# Fitting a nanobody to L-rhamnose mutarotase

How can a binder cover nonpolar side chains without stranding the polar groups beside them? This site on bacterial L-rhamnose mutarotase mixes aromatic and aliphatic residues with carboxylates and exposed backbone. Burying the first kind is generally rewarding, while the second kind needs new partners when water is displaced.

Each trial mutates the current lead, the best nanobody so far. All structures and binding outcomes here are computed, and none is measured.

Target sequence: MSLEVVAFKMQLNPGQSAEYKRRHDDIWPELSQALRDAGVIDYSIHLDDETNTLFAVMKRKTNHGLDELSNTDLMQRWWAHMADIMQTNPDNVPISTPLTNLFEL

Starting nanobody: QLQLQESGPGLVKPSETLSLTCTVSGGVSIKGSADWGWIRQPPGKGLEWIGHIDYTGNALYEPSLENRVTISVDTSKNQFSLKLSSVTAADTAVYYCARKGAWGAFSHRGQGTLVTVSS

Predicted starting complex, target first:
């Protein structure tokens, strides 16, 4: 099984950090399972309060099913649920920018 | 099955423009909801993001390259392209075209093409 670690950043709307955390604390169990079924091993999201930048780090299988997950009603409903508190594309997918991996222990 | 294939010259002279094309095939239309992008791997180094573009033509580029890079789409040919101007030896790398996934990282990529910048 080949694994990869990826990182990317997104943008939270000002003042929404508590709400963002609350919604993820209440993540839908079926979404959590769908991410794992798609090959996600570890996934964490961190906030820089000064810039409202969200930093995400994900460990996943290189042959992951995330493109397929993206097209499901489940994933699209989650993005719609989150779209009011962060910057998104018109289809509610969060605007994201890849980060360069510089070191892994 | 989604397939991506890079094409273009493998040798580019310093100060000239590197130009690559990616052909998307396997029954997948570039007009979907995915973003399409370019990454590269310089010799002995990790993968570096160059930029990506959605099917409507909105592009985002690595800030250090922004003034030299253009990514374009041709939906009629199911292709997208990279132009990187004013190249130097530092731009020698294996270049990959890729489908950018919804989680801000590339998910599928081509076999890669080595582009050498040399006089």

Numbering runs sequentially along each chain and follows no antibody scheme.

## CDR3 and its surroundings

Q: Binder Gly104 hydrogen-bonds through its backbone to target Ser96. What does G104L do?

A: The mutation is predicted to be neutral, so the starting design remains the current lead. Leu104 lies against target Phe8 and Pro98, and its backbone bonds to target Arg60 instead. Binder Trp49 loses contact with target Thr97, so gains and losses may cancel.

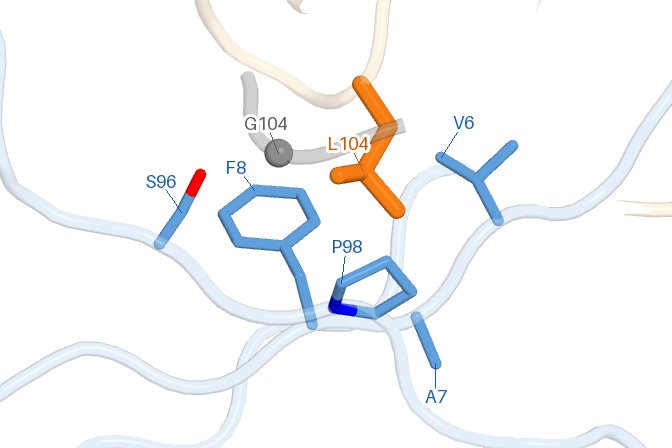
G104L is shown with the old residue in gray, the new one in orange and target residues, including Phe8, Ser96 and Pro98, in blue. Each close-up shows one of several predicted models, with close polar atoms joined by dashes; the text counts only contacts that most of the models share.

Q: Binder Trp103 nestles among target Phe8, Tyr43, Met58, Leu66, Leu69, Met75 and Trp79, while binder Phe106 has no consistent target contact. How do W103M and F106D fare together?

A: The pair is computed to be unfavorable, and the variant cannot be placed reliably on the target. Methionine may fill the pocket poorly, but either mutation could be responsible.

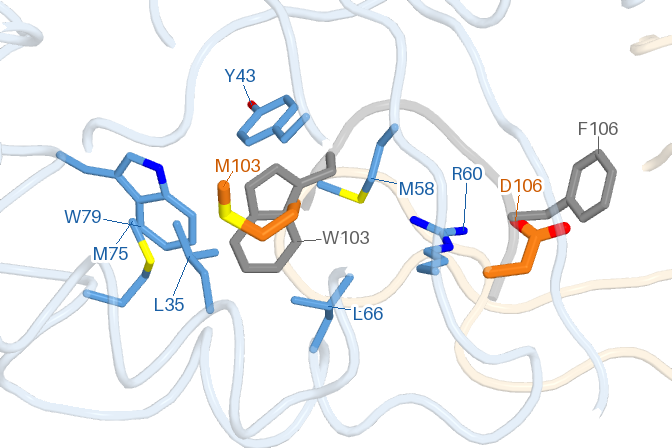
W103M and F106D are shown with target residues including Tyr43, Met58, Leu66 and Trp79.

Q: Binder Arg99 only grazes target Asp67. What follows from R99Q?

A: The change is predicted to be neutral and is not kept. The nanobody adopts a different pose, with Gln99 against target Pro98. Arginine's charge seems to contribute little in this design.

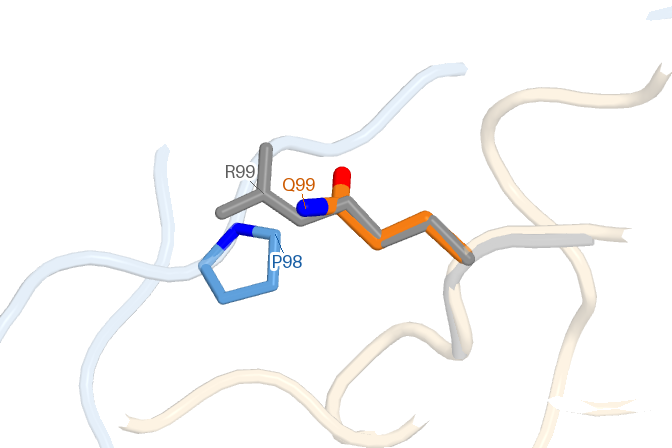
R99Q appears beside target Pro98, with the old binder superimposed on the new pose.

Q: Binder His108 hydrogen-bonds to target Asp67. What is the effect of H108R?

A: It is predicted to be neutral, and the current lead stands. Arg108 finds no lasting partner on the target, which suggests that the histidine's bond is dispensable.

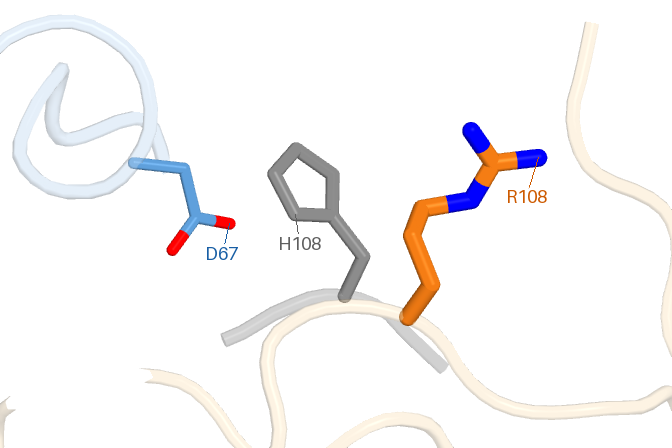
H108R is shown with target Asp67.

Q: W103L puts leucine in place of the binder tryptophan that touches target Phe8, Met75, Trp79 and their neighbors. What happens?

A: This mutation is predicted to be deleterious, and no dependable pose emerges. Leucine is nonpolar too, so the pocket probably calls for the size or flat shape of the indole ring.

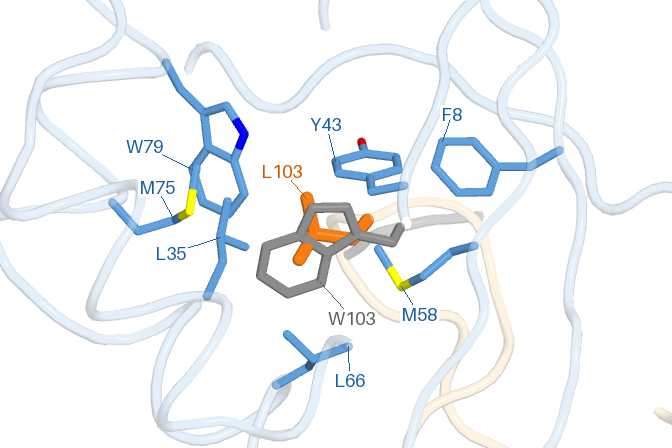
W103L is shown among target residues including Phe8, Tyr43, Met75 and Trp79.

Q: Binder Asp35, in CDR1, makes no regular contact with the target. How does D35Y fare?

A: In this background it is computed to be unfavorable. The binding geometry becomes uncertain, and the contacts offer no explanation.

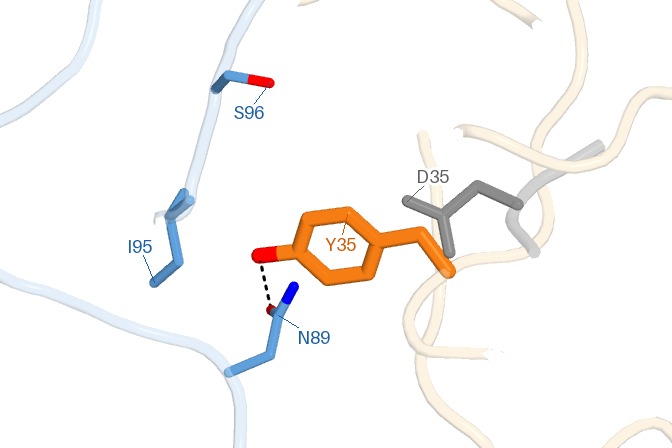
D35Y is shown with target Asn89, Ile95 and Ser96.

Q: Back in CDR3, binder Phe106 has no stable partner on the target. What does F106I do?

A: It is predicted to be deleterious, leaving the nanobody without a well-defined placement. The phenyl ring may support the loop's own shape, though target contacts cannot show this.

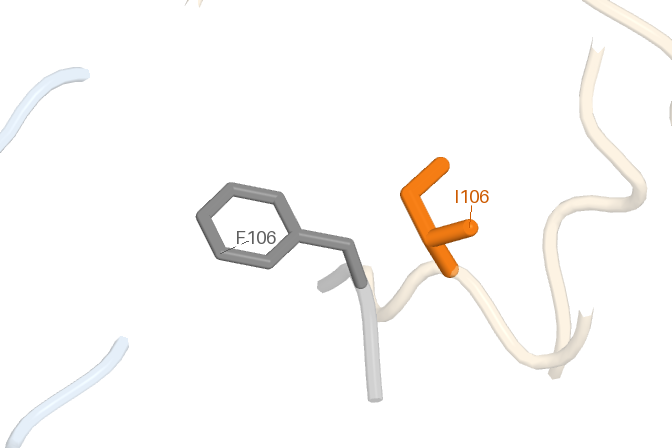
F106I is shown with no target residue near enough to draw.

Q: Binder Lys100 hydrogen-bonds to target Ser96, and binder Gly101 brushes target Asp67. What comes of K100V with G101N?

A: Together they are computed to be unfavorable, and the starting design is still the current lead. No reliable pose is found. A branched side chain or the loss of a flexible glycine might distort the loop, but the trial cannot separate them.

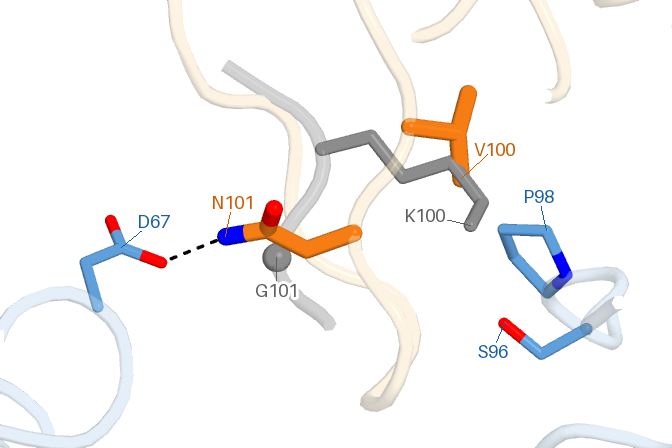
K100V and G101N are shown with target Asp67, Ser96 and Pro98.

## Along the target loop from Asn89 to Pro98

Q: Binder Ser33, in CDR1, is just within reach of target Asp91. What does S33R do?

A: The mutation is predicted to be beneficial and joins the current lead. Arg33 forms a salt bridge with target Asp91. Its length and positive charge probably let it engage a carboxylate that serine hardly reaches.

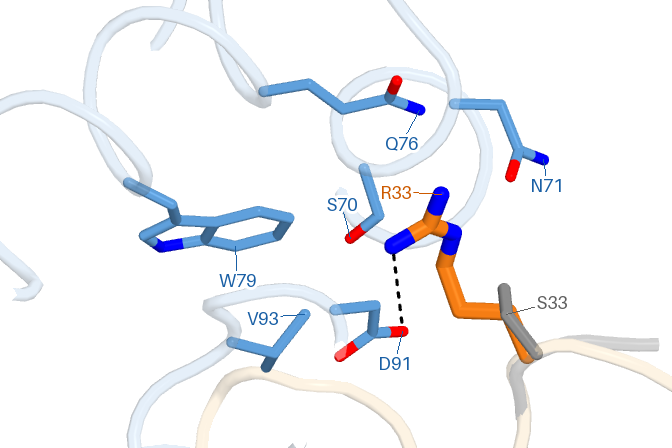
S33R is shown with target residues including Gln76, Trp79 and Asp91.

Q: Binder Lys100 now hydrogen-bonds to both the backbone and the side chain of target Ser96. What happens when K100E reverses its charge?

A: The reversal is computed to be strongly unfavorable here and is dropped. The variant has no trustworthy pose. Glutamate cannot donate hydrogen bonds as lysine does, and this particular design may depend on them.

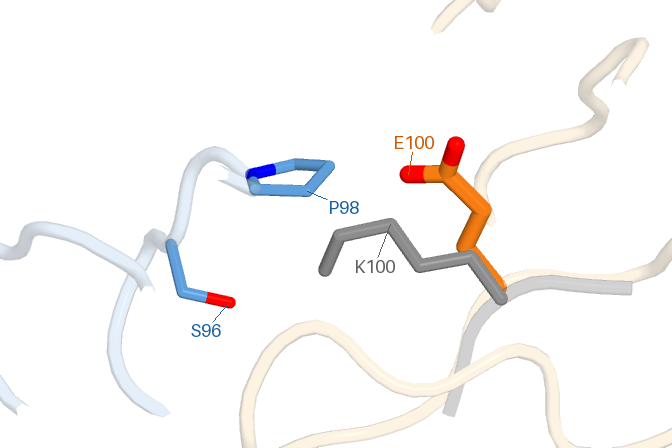
K100E is shown with target Ser96 and Pro98.

Q: Binder Asp54, in CDR2, has no persistent target contact, and binder Ala105 rests on target Val6. How do D54Y and A105V fare together?

A: The pair is computed to be favorable, and both are carried forward. Tyr54 lies against target Asn89, Asp91 and Val93 and hydrogen-bonds to Asp91, while Val105 reaches target Pro98 as well as Val6.

Binder Arg33 gains a hydrogen bond to target Gln76 and contact with Val93, binder His52 bonds to the backbone of target Ser96, and binder Ser107 loses its bond to target Asp67. Broader coverage probably helps, though neither mutation can be credited alone.

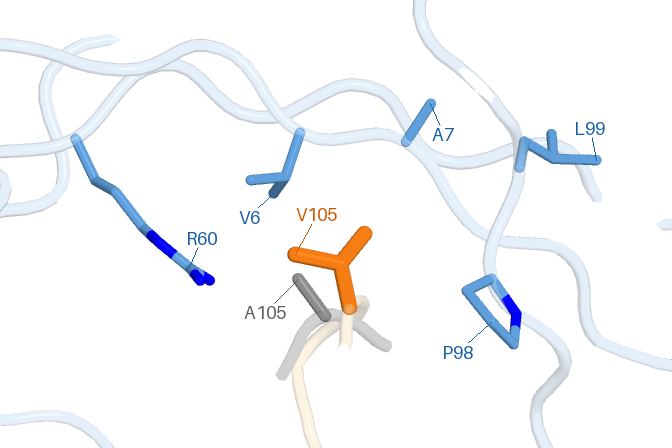
A105V is shown with target residues including Val6, Arg60 and Pro98.

Q: Binder Lys100 keeps its bonds to target Ser96 and also leans on target Pro98. What does K100E do in this setting?

A: This time it is predicted to be beneficial, and it enters the current lead. Glu100 merely skims target Pro98. Binder Leu60 gains contact with target Thr97, and binder Trp103 trades target Leu35 and Tyr43 for Phe8 and Leu69.

Glutamate's own contacts do not explain the gain. Perhaps, with binder Tyr54 and His52 holding the target loop, lysine is no longer needed and the interface can settle differently.

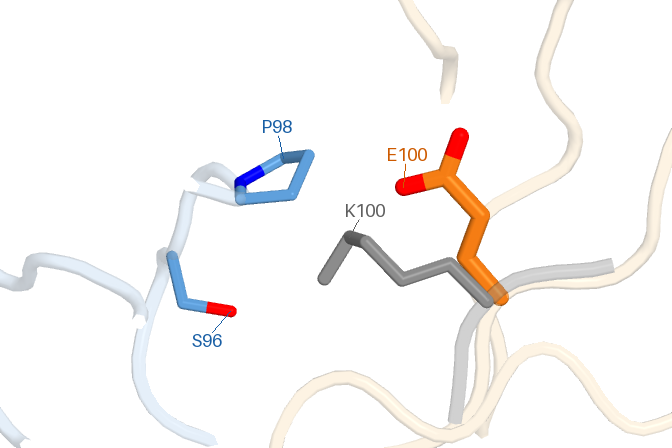
K100E is shown beside target Ser96 and Pro98.

Q: Binder Asp35 still lacks a regular target contact. What does D35Y do in the current lead?

A: It is now computed to be favorable and is kept. Tyr35 hydrogen-bonds to target Asn89 and to the backbone of target Pro94 and Ser96. Binder Tyr54 gains contact with target Val93, and binder Arg99 with target Asp67. Binder Trp103 shifts its backbone bond from target Arg60 to Ser96 and leaves Met58 and Leu69.

The intervening mutations probably position the tyrosine where its hydroxyl can find partners.

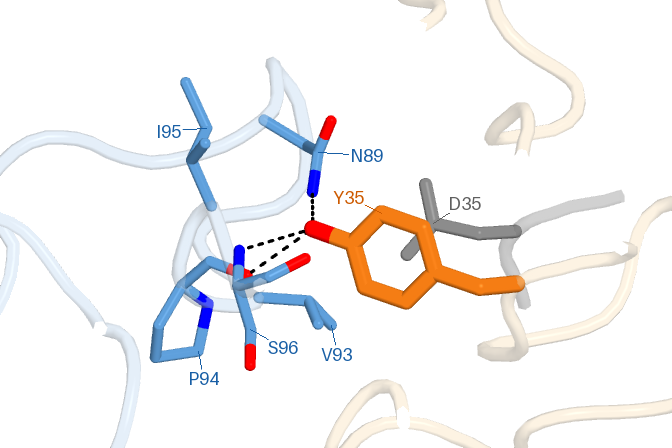
D35Y is shown with target residues including Asn89, Pro94 and Ser96.

Q: Binder Asn58, in CDR2, lightly touches target Asn89 and Ile95. What follows from N58W?

A: The mutation is predicted to be strongly deleterious. Trp58 presses against target Asn89, Pro90 and Ile95. Binder Tyr35 gains a hydrogen bond to target Asp91 but loses those to the Pro94 and Ser96 backbone, and binder Arg33 leaves target Val93. The bulky ring appears to disturb interactions worth more than the surface it adds.

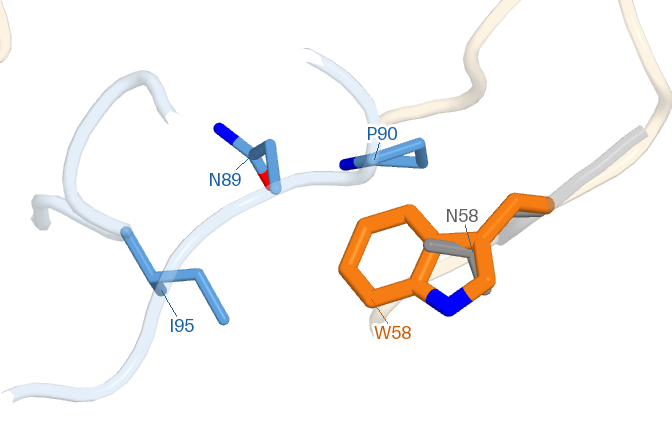
N58W appears with target Asn89, Pro90 and Ile95, the old binder superimposed on the new pose.

Q: Binder Thr56 sits against target Pro90. How does T56Y fare?

A: It is computed to be unfavorable, so threonine stays. Tyr56 touches target Asp91 as well as Pro90, and these contacts do not account for the decline. One possibility is that the ring screens the carboxylate from water without bonding to it.

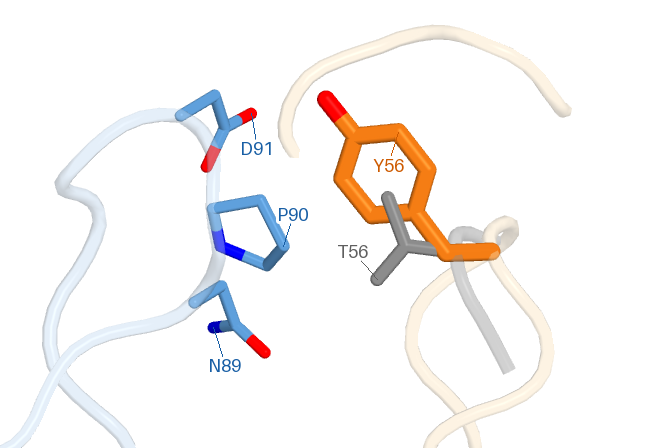
T56Y is shown with target Asn89, Pro90 and Asp91.

## The pocket and the target helices

Q: Binder Trp103 now contacts target Phe8, Leu66, Ser70, Met75 and Trp79, and its backbone bonds to target Ser96. What does W103V do?

A: The substitution is predicted to be strongly deleterious. Val103 retains only target Leu66, Met75 and Trp79, although the backbone of binder Gly104 picks up a bond to target Arg60. As with leucine, a smaller side chain probably leaves the pocket underfilled.

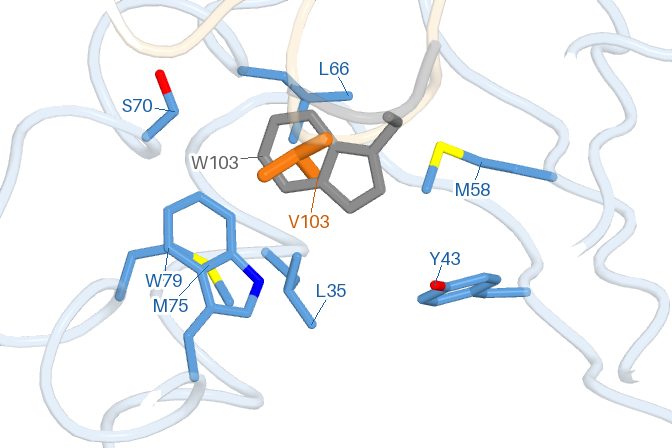
W103V is shown among target residues including Leu66, Ser70, Met75 and Trp79.

Q: Binder Arg99 now lies against target Asp67 and forms a salt bridge with it. What is the effect of R99G?

A: It is computed to be strongly unfavorable, and the current lead is unchanged. Gly99 makes no sustained target contact. Binder His52 also loses target Thr97, binder Val105 loses target Phe8, and binder Trp103 loses its backbone bond to target Ser96.

Glutamine is tolerated here in the starting design, which lacks the salt bridge. The cost may therefore reflect the lost bridge, a loop loosened by glycine, or both.

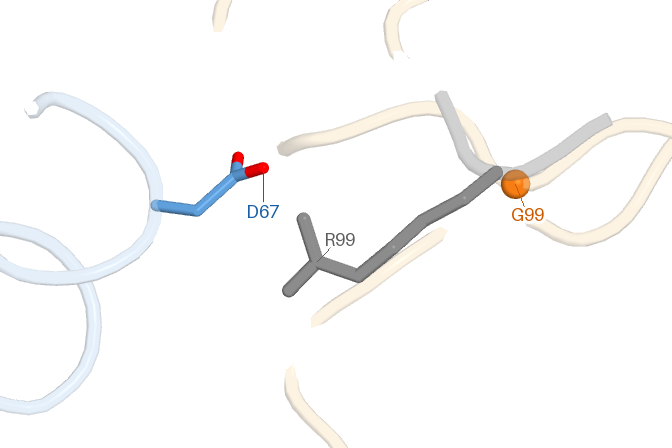
R99G is shown with target Asp67.

## The whole interface

The best design carries S33R, D35Y, D54Y, K100E and A105V. Relative to the start, this combination is computed to be strongly favorable, and its interface is predicted with confidence.

Best nanobody: QLQLQESGPGLVKPSETLSLTCTVSGGVSIKGRAYWGWIRQPPGKGLEWIGHIYYTGNALYEPSLENRVTISVDTSKNQFSLKLSSVTAADTAVYYCAREGAWGVFSHRGQGTLVTVSS

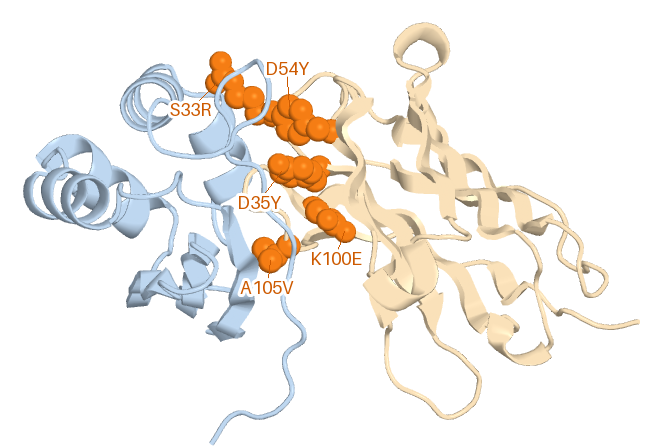
The whole complex shows the target in pale blue and the binder in pale orange, with side chains that differ from the start as orange spheres.

## What this target wants

The predictions favor tryptophan at binder position 103, filling the pocket lined by target Phe8, Leu66, Met75 and Trp79. Compact nonpolar binder residues flank it, with Ala102 on target Trp79 and Val105 on target Val6, Phe8 and Pro98. They also favor arginines at the edges: binder Arg99 pairs with target Asp67, while binder Arg33 ends up hydrogen-bonding to target Gln76 and the Ser70 backbone.

Along the target loop, the favored side chains combine a ring with hydrogen bonding. Binder Tyr35 and His52 engage exposed backbone, and binder Tyr54 bonds to target Asp91. Binder Trp49 and Leu60 add nonpolar cover at target Thr97.

The predictions argue against shrinking binder Trp103, replacing Phe106, putting glycine at binder position 99, or adding large aromatics at 56 and 58. Binder Glu100 and Tyr35 are favored only once other mutations are in place, so each should be judged in the design that will carry it.